Client: The target is the ChsH2 C-terminal OB-fold domain-containing protein from Pseudomonadota: MTETPETSGGPEATFQAYLAEGRFMLQRSRSSGTFVFYPRRLAPGSGADDLEWVEASGRGTVYSTTVVRQRPDKGGDYNVALIDLEEGPRMMSRVTGLAPDQVRIGMAVEAEIGAIDGKTAILFRPA

My starting minibinder is: EDEEEVDEFVEMAERAVEEAEDEDAILEFDMPLASGRRVTLRIPIANATSPRLRSFFRQAIRSNQ

Modelled complex:
């Protein structure tokens, strides 16, 4: 069982509070068992107020991948990818820990907590 | 036809455009097709406006069906 942090904000603030604790959490509908990403108050489709926070496995698979090709003095190349989480949701993130153009569709990846532009975020590394 | 898939790719491309620091950046996409085939697109950031992105992705999907 995962205790929910006390927050004065909505689901996004709660998700960020979990990240600050070093935890990657997803929401799951109690009635359907369906996992949800992009934090929200109500289950998509049904509109039910039955979402609970569940720790993510952190495992996923690259669904699609993009390399942003940039000059080195502008920050160089980086990856942006769509990740299919083991639990079902698809999320946009970056794959790190290898050259950006070595990321492949179908590659197994594992989540880590990092930062994009100084903001805490979930990133992925080759599993 | 495959407008939901196009929407996902456009959103990913638009995020990449927003984050790019190089105005001459090139976006290189690898994406799966429903047929099981894969396609690679190269889109200069200058051409990465929403209507052009949709056109690029639609054309790529049709050409590789």
């Amino acid at each position: 069982m995962t205790e929910t942090p006390e927050t004065s904000g909505g689901p996004e603030a709660t998700f960020q509070a979990y990240l600050a604790e070093g935890r990657f959490m997803l929401q799951r509908s109690r009635s359907s068992g369906t996992f949800v990403f992009y934090p929200r108050r109500l289950a998509p489709g049904s509109g039910a107020d039955d979402l609970e926070w569940v720790e993510a496995s952190g495992r996923g698979t690259v669904y699609s991948t993009t390399v942003v090709r940039q000059r080195p003095d502008k920050g160089g190349d980086y990856n942006v990818a769509l990740i299919d989480l083991e639990e079902g949701p698809r999320m946009m993130s970056r794959v790190t820990g290898l050259a950006p153009d070595q990321v492949r569709i179908g590659m197994a990846v594992e989540a880590e907590i990092g930062a994009i532009d100084g903001k805490t975020a979930i990133l992925f590394r080759p599993a | 036809e495959d407008e939901e898939e196009v929407d996902e790719f456009v959103e990913m491309a638009e995020r990449a455009v927003e984050e790019a620091e190089d105005e001459d950046a090139i976006l290189e996409f690898d994406m799966p097709l429903a047929s099981g085939r894969r396609v690679t697109l190269r889109i200069p950031i200058a051409n990465a406006t929403s209507p052009r992105l949709r056109s690029f992705f639609r054309q790529a999907i049709r050409s590789n069906q």

Where does it sit?

Consultant: Its first strand pairs with the target strand running from Thr65 to Arg69. Its first helix covers target Tyr63, Val80, Leu82 and Met92, and the connecting loop meets target Gln70, Arg71 and Lys74. All structures and binding effects here are computed, not measured.

Client: Taking the starting design as the baseline, does Glu8 to Gln with Glu21 to Val count as a gain-of-binding mutant?

Consultant: No, predicted binding is neutral. In the helix, Gln8 trades a salt bridge with target Arg90 for a hydrogen bond. In the loop, Val21 keeps the contact with target Lys74 and the backbone hydrogen bond to Gln70, which needs no particular side chain.

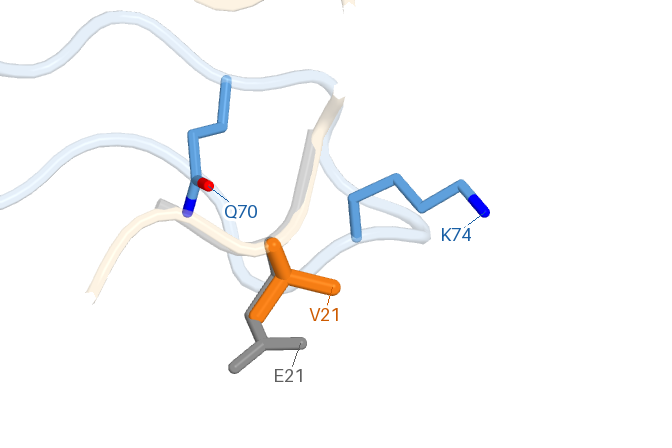
Glu21 to Val beside target Gln70 and Lys74, with the old side chain gray, the new one orange and target residues blue. Only one of the repeated predictions is pictured each time, with dashes for its possible hydrogen bonds; a bond that most other predictions lack is treated as absent in the text.

Client: In the model, does Ala20 to Leu with Glu21 to Asp tighten or loosen the complex?

Consultant: It loosens the modelled complex, leaving no reliable placement. Ala20's backbone originally hydrogen-bonds to target Tyr78. Leucine may crowd that spot, though the pair doesn't separate the effects.

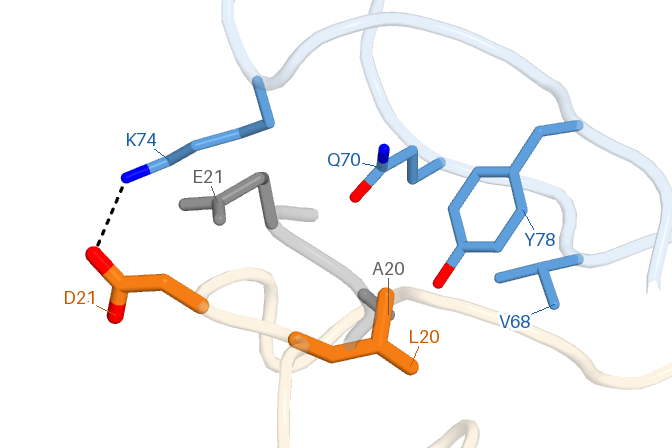
Ala20 to Leu and Glu21 to Asp near target Val68, Gln70, Lys74 and Tyr78.

Client: Should Glu21 to Lys with Ala34 to Lys go into affinity maturation?

Consultant: Yes, it is predicted to boost binding and becomes the baseline. Lys21 keeps the old contacts and adds a salt bridge to target Asp117. Position 34, in another loop, has no lasting contact either way. The charge pairing may help, but isn't tested alone.

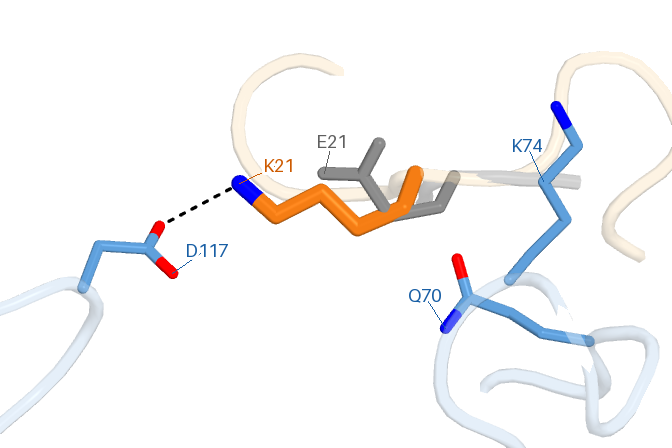
Glu21 to Lys with target Gln70, Lys74 and Asp117.

Client: Is Ala16 to His with Phe29 to Asp a gain-of-binding mutant?

Consultant: No, predicted binding falls sharply and the binder's position becomes uncertain. Helical Ala16 skims target Val68, Tyr78 and Val80, while Phe29 lies against Thr66. Added bulk at 16 or a charge replacing the ring could each spoil this largely nonpolar patch.

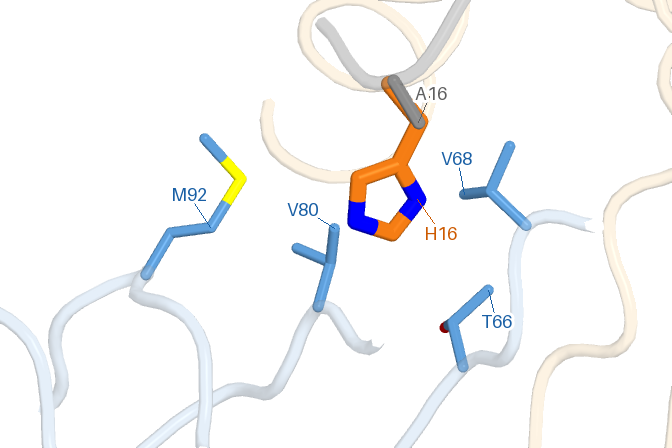
Ala16 to His near target Thr66, Val68, Val80 and Met92.

Client: What does Ala20 to Trp with Arg38 to Met do to the complex?

Consultant: It loosens greatly in the model, with no dependable arrangement. Arg38, on the second strand, gives up a resting place against target Ile105. Ala20 only grazes target Val68, Gln70 and Tyr78, yet both larger replacements accompany losses, suggesting little room.

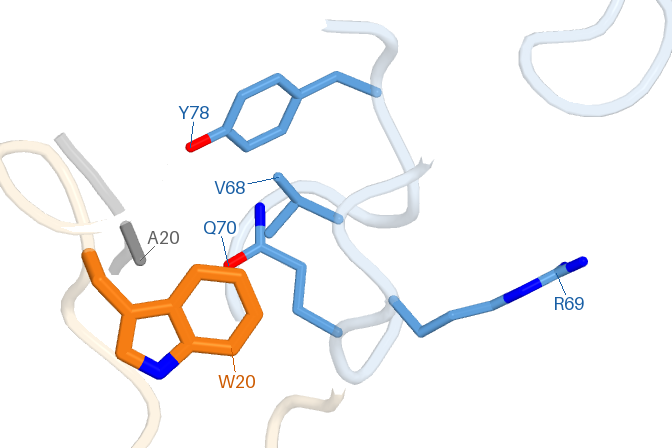
Ala20 to Trp near target Val68, Gln70 and Tyr78.

Client: Does Met12 to Arg with Lys21 to Glu belong in maturation?

Consultant: No, it is expected to undermine binding badly, and the docking is unresolved. Helical Met12 nestles against target Val80, Leu82 and Met92, probably a poor home for a charge. Glu21 also removes the positive partner for target Asp117.

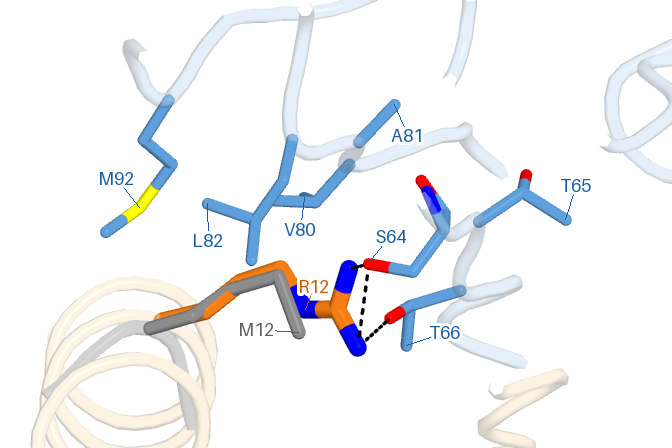
Met12 to Arg near target Val80, Leu82 and Met92.

Client: Would Leu27 to Arg with Arg38 to Glu gain binding?

Consultant: No, the predicted loss is large, without a trustworthy complex. Leu27, on the pairing strand, leans on target Val68, and Arg38 on Ile105. Bringing a charge against the nonpolar valine is a plausible cause, though Glu38 may contribute.

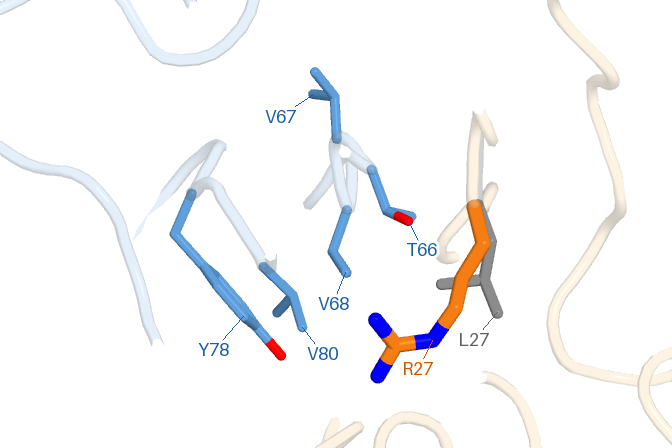
Leu27 to Arg near target Thr66, Val68 and Val80.

Client: Does Glu8 to Ser with Glu19 to Ile tighten or loosen things?

Consultant: It loosens the modelled complex considerably. Both helix positions lose salt bridges, to target Arg90 and Arg94 respectively. Ser8 hardly reaches target Leu82 or Arg90, and Ile19 settles against Tyr78. That nonpolar contact apparently cannot replace the charge pairs.

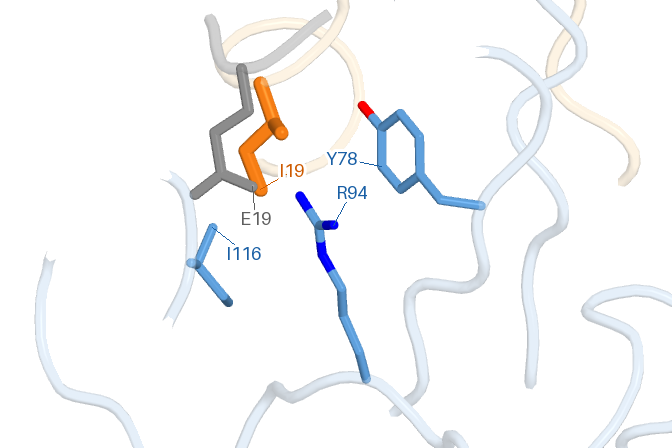
Glu19 to Ile with target Tyr78 and Arg94.

Client: Should Glu19 to Gln with Lys21 to Glu enter maturation?

Consultant: No, the prediction is weaker binding. Gln19 contacts target Tyr78 but holds Arg94 with only a neutral hydrogen bond. Glu21 keeps its backbone bond while losing target Lys74 and Asp117. Giving up both salt bridges may explain the decline.

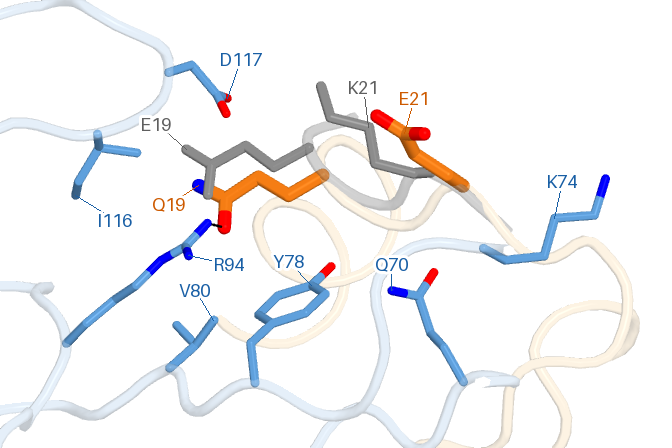
Glu19 to Gln and Lys21 to Glu with target Lys74, Tyr78, Arg94 and Asp117.

Client: Is Lys21 to Asp with Met31 to Ile a gain of binding?

Consultant: No, computed binding is about the same. Asp21 also loses target Lys74 and Asp117 while retaining the backbone bond to Gln70. Strand position 31 just brushes target Ile105 either way. The Lys21 salt bridge therefore looks dispensable, unless Ile31 compensates.

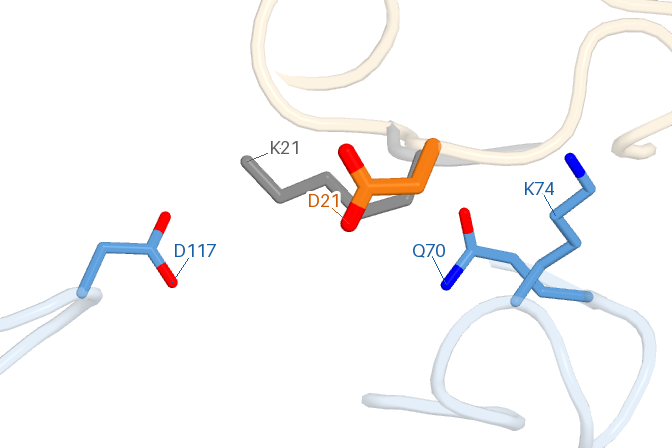
Lys21 to Asp with target Gln70, Lys74 and Asp117.

Client: How does the complex respond to Met31 to Ile with Pro32 to Lys?

Consultant: It tightens in the model, making this the baseline. Ile31 now meets target Ser64. Lys32 keeps proline's contacts with target Tyr63 and Ile105 and adds backbone hydrogen bonds to Tyr63 and Ser64. Proline lacks a backbone NH, so replacing it may help the strand's end bond, though Ile31 could share the credit.

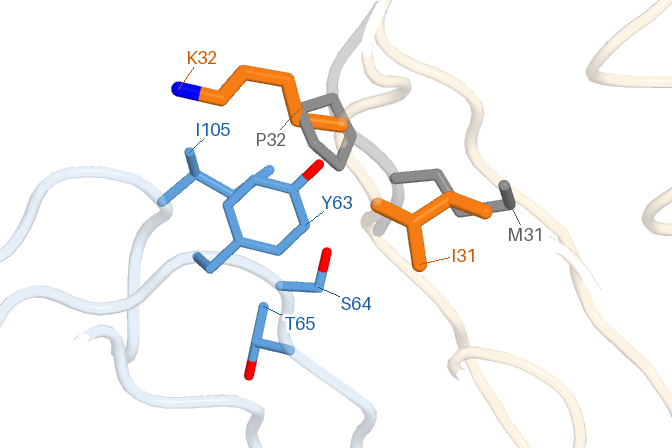
Pro32 to Lys and Met31 to Ile with target Tyr63, Ser64 and Ile105.

Client: Would you take Arg38 to Thr with Ser50 to Arg into maturation?

Consultant: Yes, predicted binding improves, and this becomes the baseline. Thr38 loses the contact with target Ile105, and position 50, in the second helix, has no steady contact before or after. Elsewhere, Met12 and Leu27 regain target Val80 and Val68, while backbone bonds to Tyr78 disappear. The contacts don't clearly explain the gain.

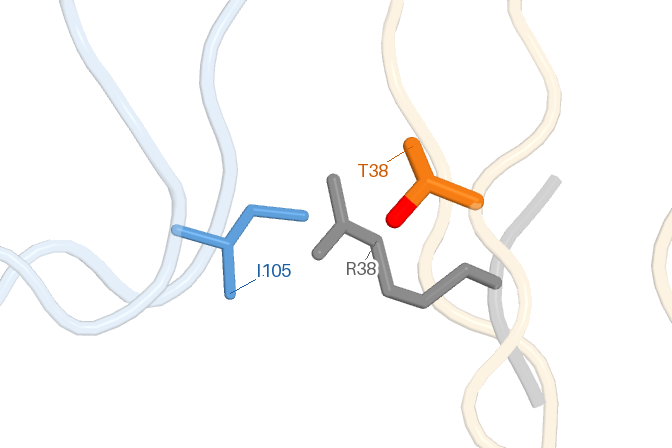
Arg38 to Thr beside target Ile105.

Client: Does Asp2 to His with Glu23 to Asp gain binding?

Consultant: No, it is neutral in the prediction. Position 2, at the helix's start, stays clear of the target. Shortening loop residue 23 removes a faint contact with target Arg71, and neighboring Asp22 loses its salt bridge there, apparently at little cost.

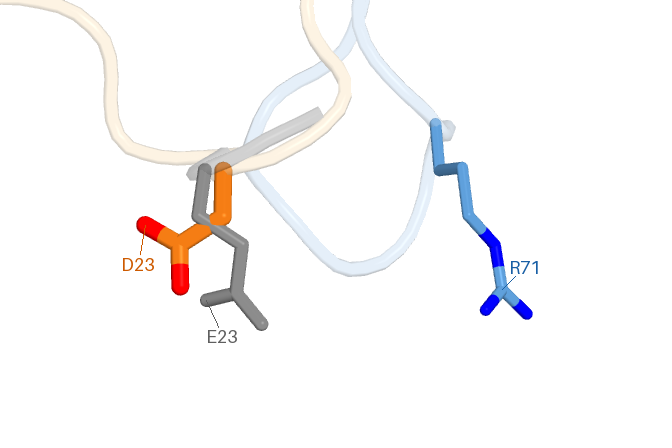
Glu23 to Asp beside target Arg71.

Client: Does Asp30 to Asn with Phe56 to Met tighten or loosen the complex?

Consultant: Neither; the modelled complex is essentially as stable. Asn30 preserves the backbone pairing and contact with target Thr65, so the charge seems unnecessary. Position 56, in the second helix, remains outside the interface.

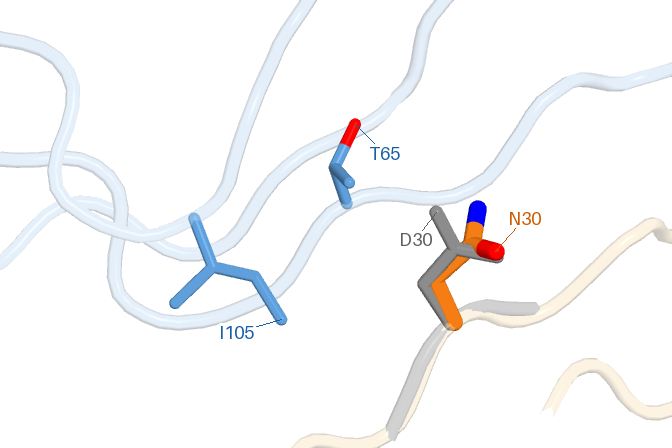
Asp30 to Asn with target Thr65 and Ile105.

Client: Is Met12 to Val with Leu27 to Asp one for maturation?

Consultant: No, expected binding drops steeply, and the model cannot place the binder convincingly. Valine lacks the reach of Met12, which spans target Thr65, Val80, Ala81, Leu82 and Met92. Asp27 replaces the leucine against target Val68. Either sign of charge at 27 now accompanies a large loss, suggesting a nonpolar preference.

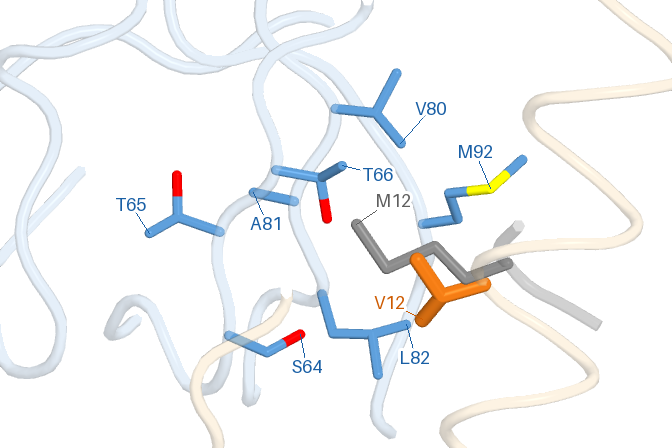
Met12 to Val near target Thr65, Val80, Leu82 and Met92.

Client: Should I consider Ala25 to Gln with Ile31 to Trp a gain-of-binding mutant?

Consultant: No, predicted binding is much weaker, with no credible fit. Loop residue Ala25 lightly touches target Val68, Arg69 and Gln70, and Ile31 only grazes Ile105. They flank the paired stretch, so extra bulk at either might disturb it.

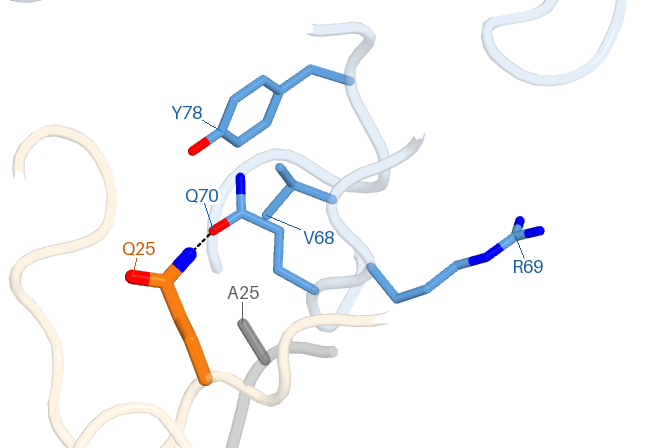
Ala25 to Gln near target Val68, Arg69 and Gln70.

Client: Is the complex tighter or looser with Phe29 to Asp and Asp30 to Glu?

Consultant: Looser, in the model. Asp29 still touches target Thr66 and adds a hydrogen bond to it, while Glu30 keeps the Thr65 pairing and reaches Ile105. Despite those additions, losing the ring's nonpolar surface may cost more, consistent with the earlier Asp29 mutant.

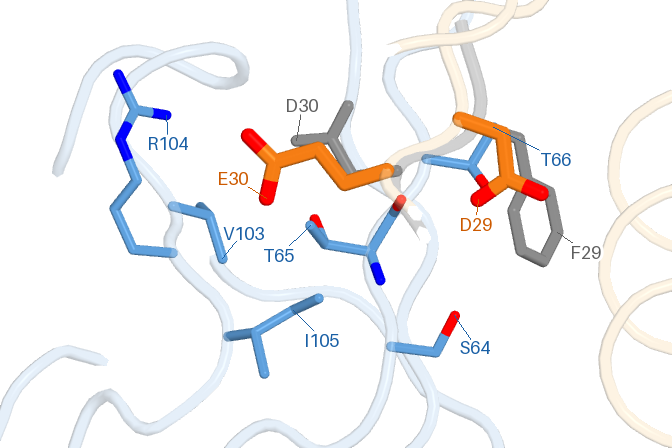
Asp30 to Glu and Phe29 to Asp with target Thr65, Thr66 and Ile105.

Client: Should Met12 to Ser with Asp24 to Trp go into maturation?

Consultant: It's optional; predicted binding is unaffected. Ser12 retains only target Leu82, but loop residue 24 goes from glancing contact to lying against target Arg71, and Ala16 gains contacts with Tyr78 and Val80. These may compensate. Methionine thus seems replaceable, so lost reach alone may not explain the Val12 mutant.

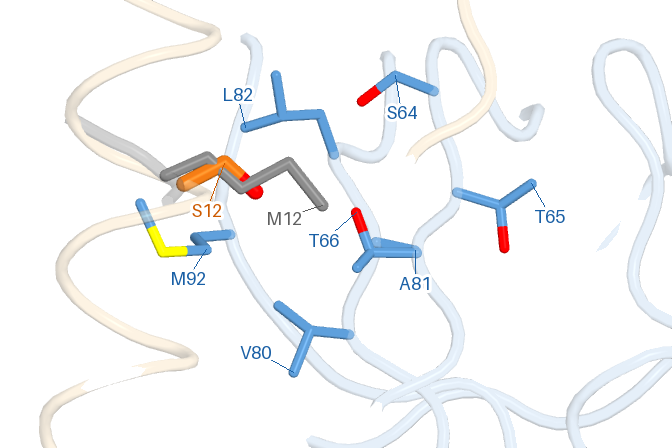
Met12 to Ser near target Val80, Leu82 and Met92.

Client: Which design comes out best?

Consultant: The baseline carrying Lys21, Ile31, Lys32, Lys34, Thr38 and Arg50. It is predicted to bind far better than the start, with a confidently modelled interface: EDEEEVDEFVEMAERAVEEAKDEDAILEFDIKLKSGRTVTLRIPIANATRPRLRSFFRQAIRSNQ

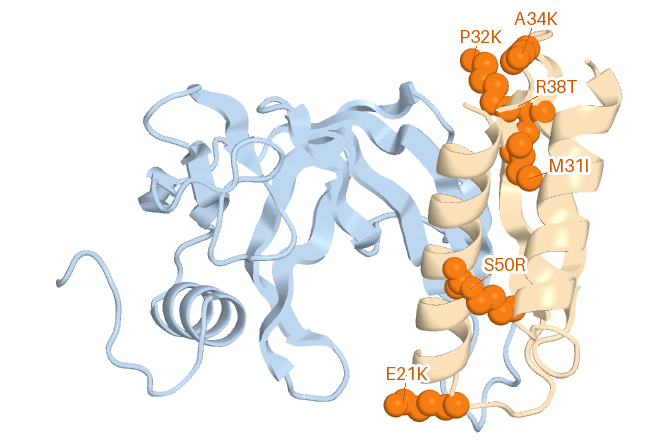
The final complex, with the target pale blue, the binder pale orange and side chains that differ from the start as orange spheres.

Client: What does this target want from a binder?

Consultant: The predictions favor a strand whose backbone at 26, 28 and 30 pairs with target Arg69, Val67 and Thr65, with nonpolar Leu27 and Phe29 against Val68 and Thr66. On the helix, they favor Phe9 and Met12 over the patch around target Leu82, and acidic residues at 8 and 19 facing Arg90 and Arg94, although the mutant with Gln8 holds level. The loop meets target Gln70 through its backbone, and position 21 accepts several side chains.

They favor keeping 16, 20 and 25 small, and avoiding charge at 12, 27 and 29, tryptophan at 31 and perhaps proline at 32. Since every substitution comes with a partner, each single-position preference remains an inference.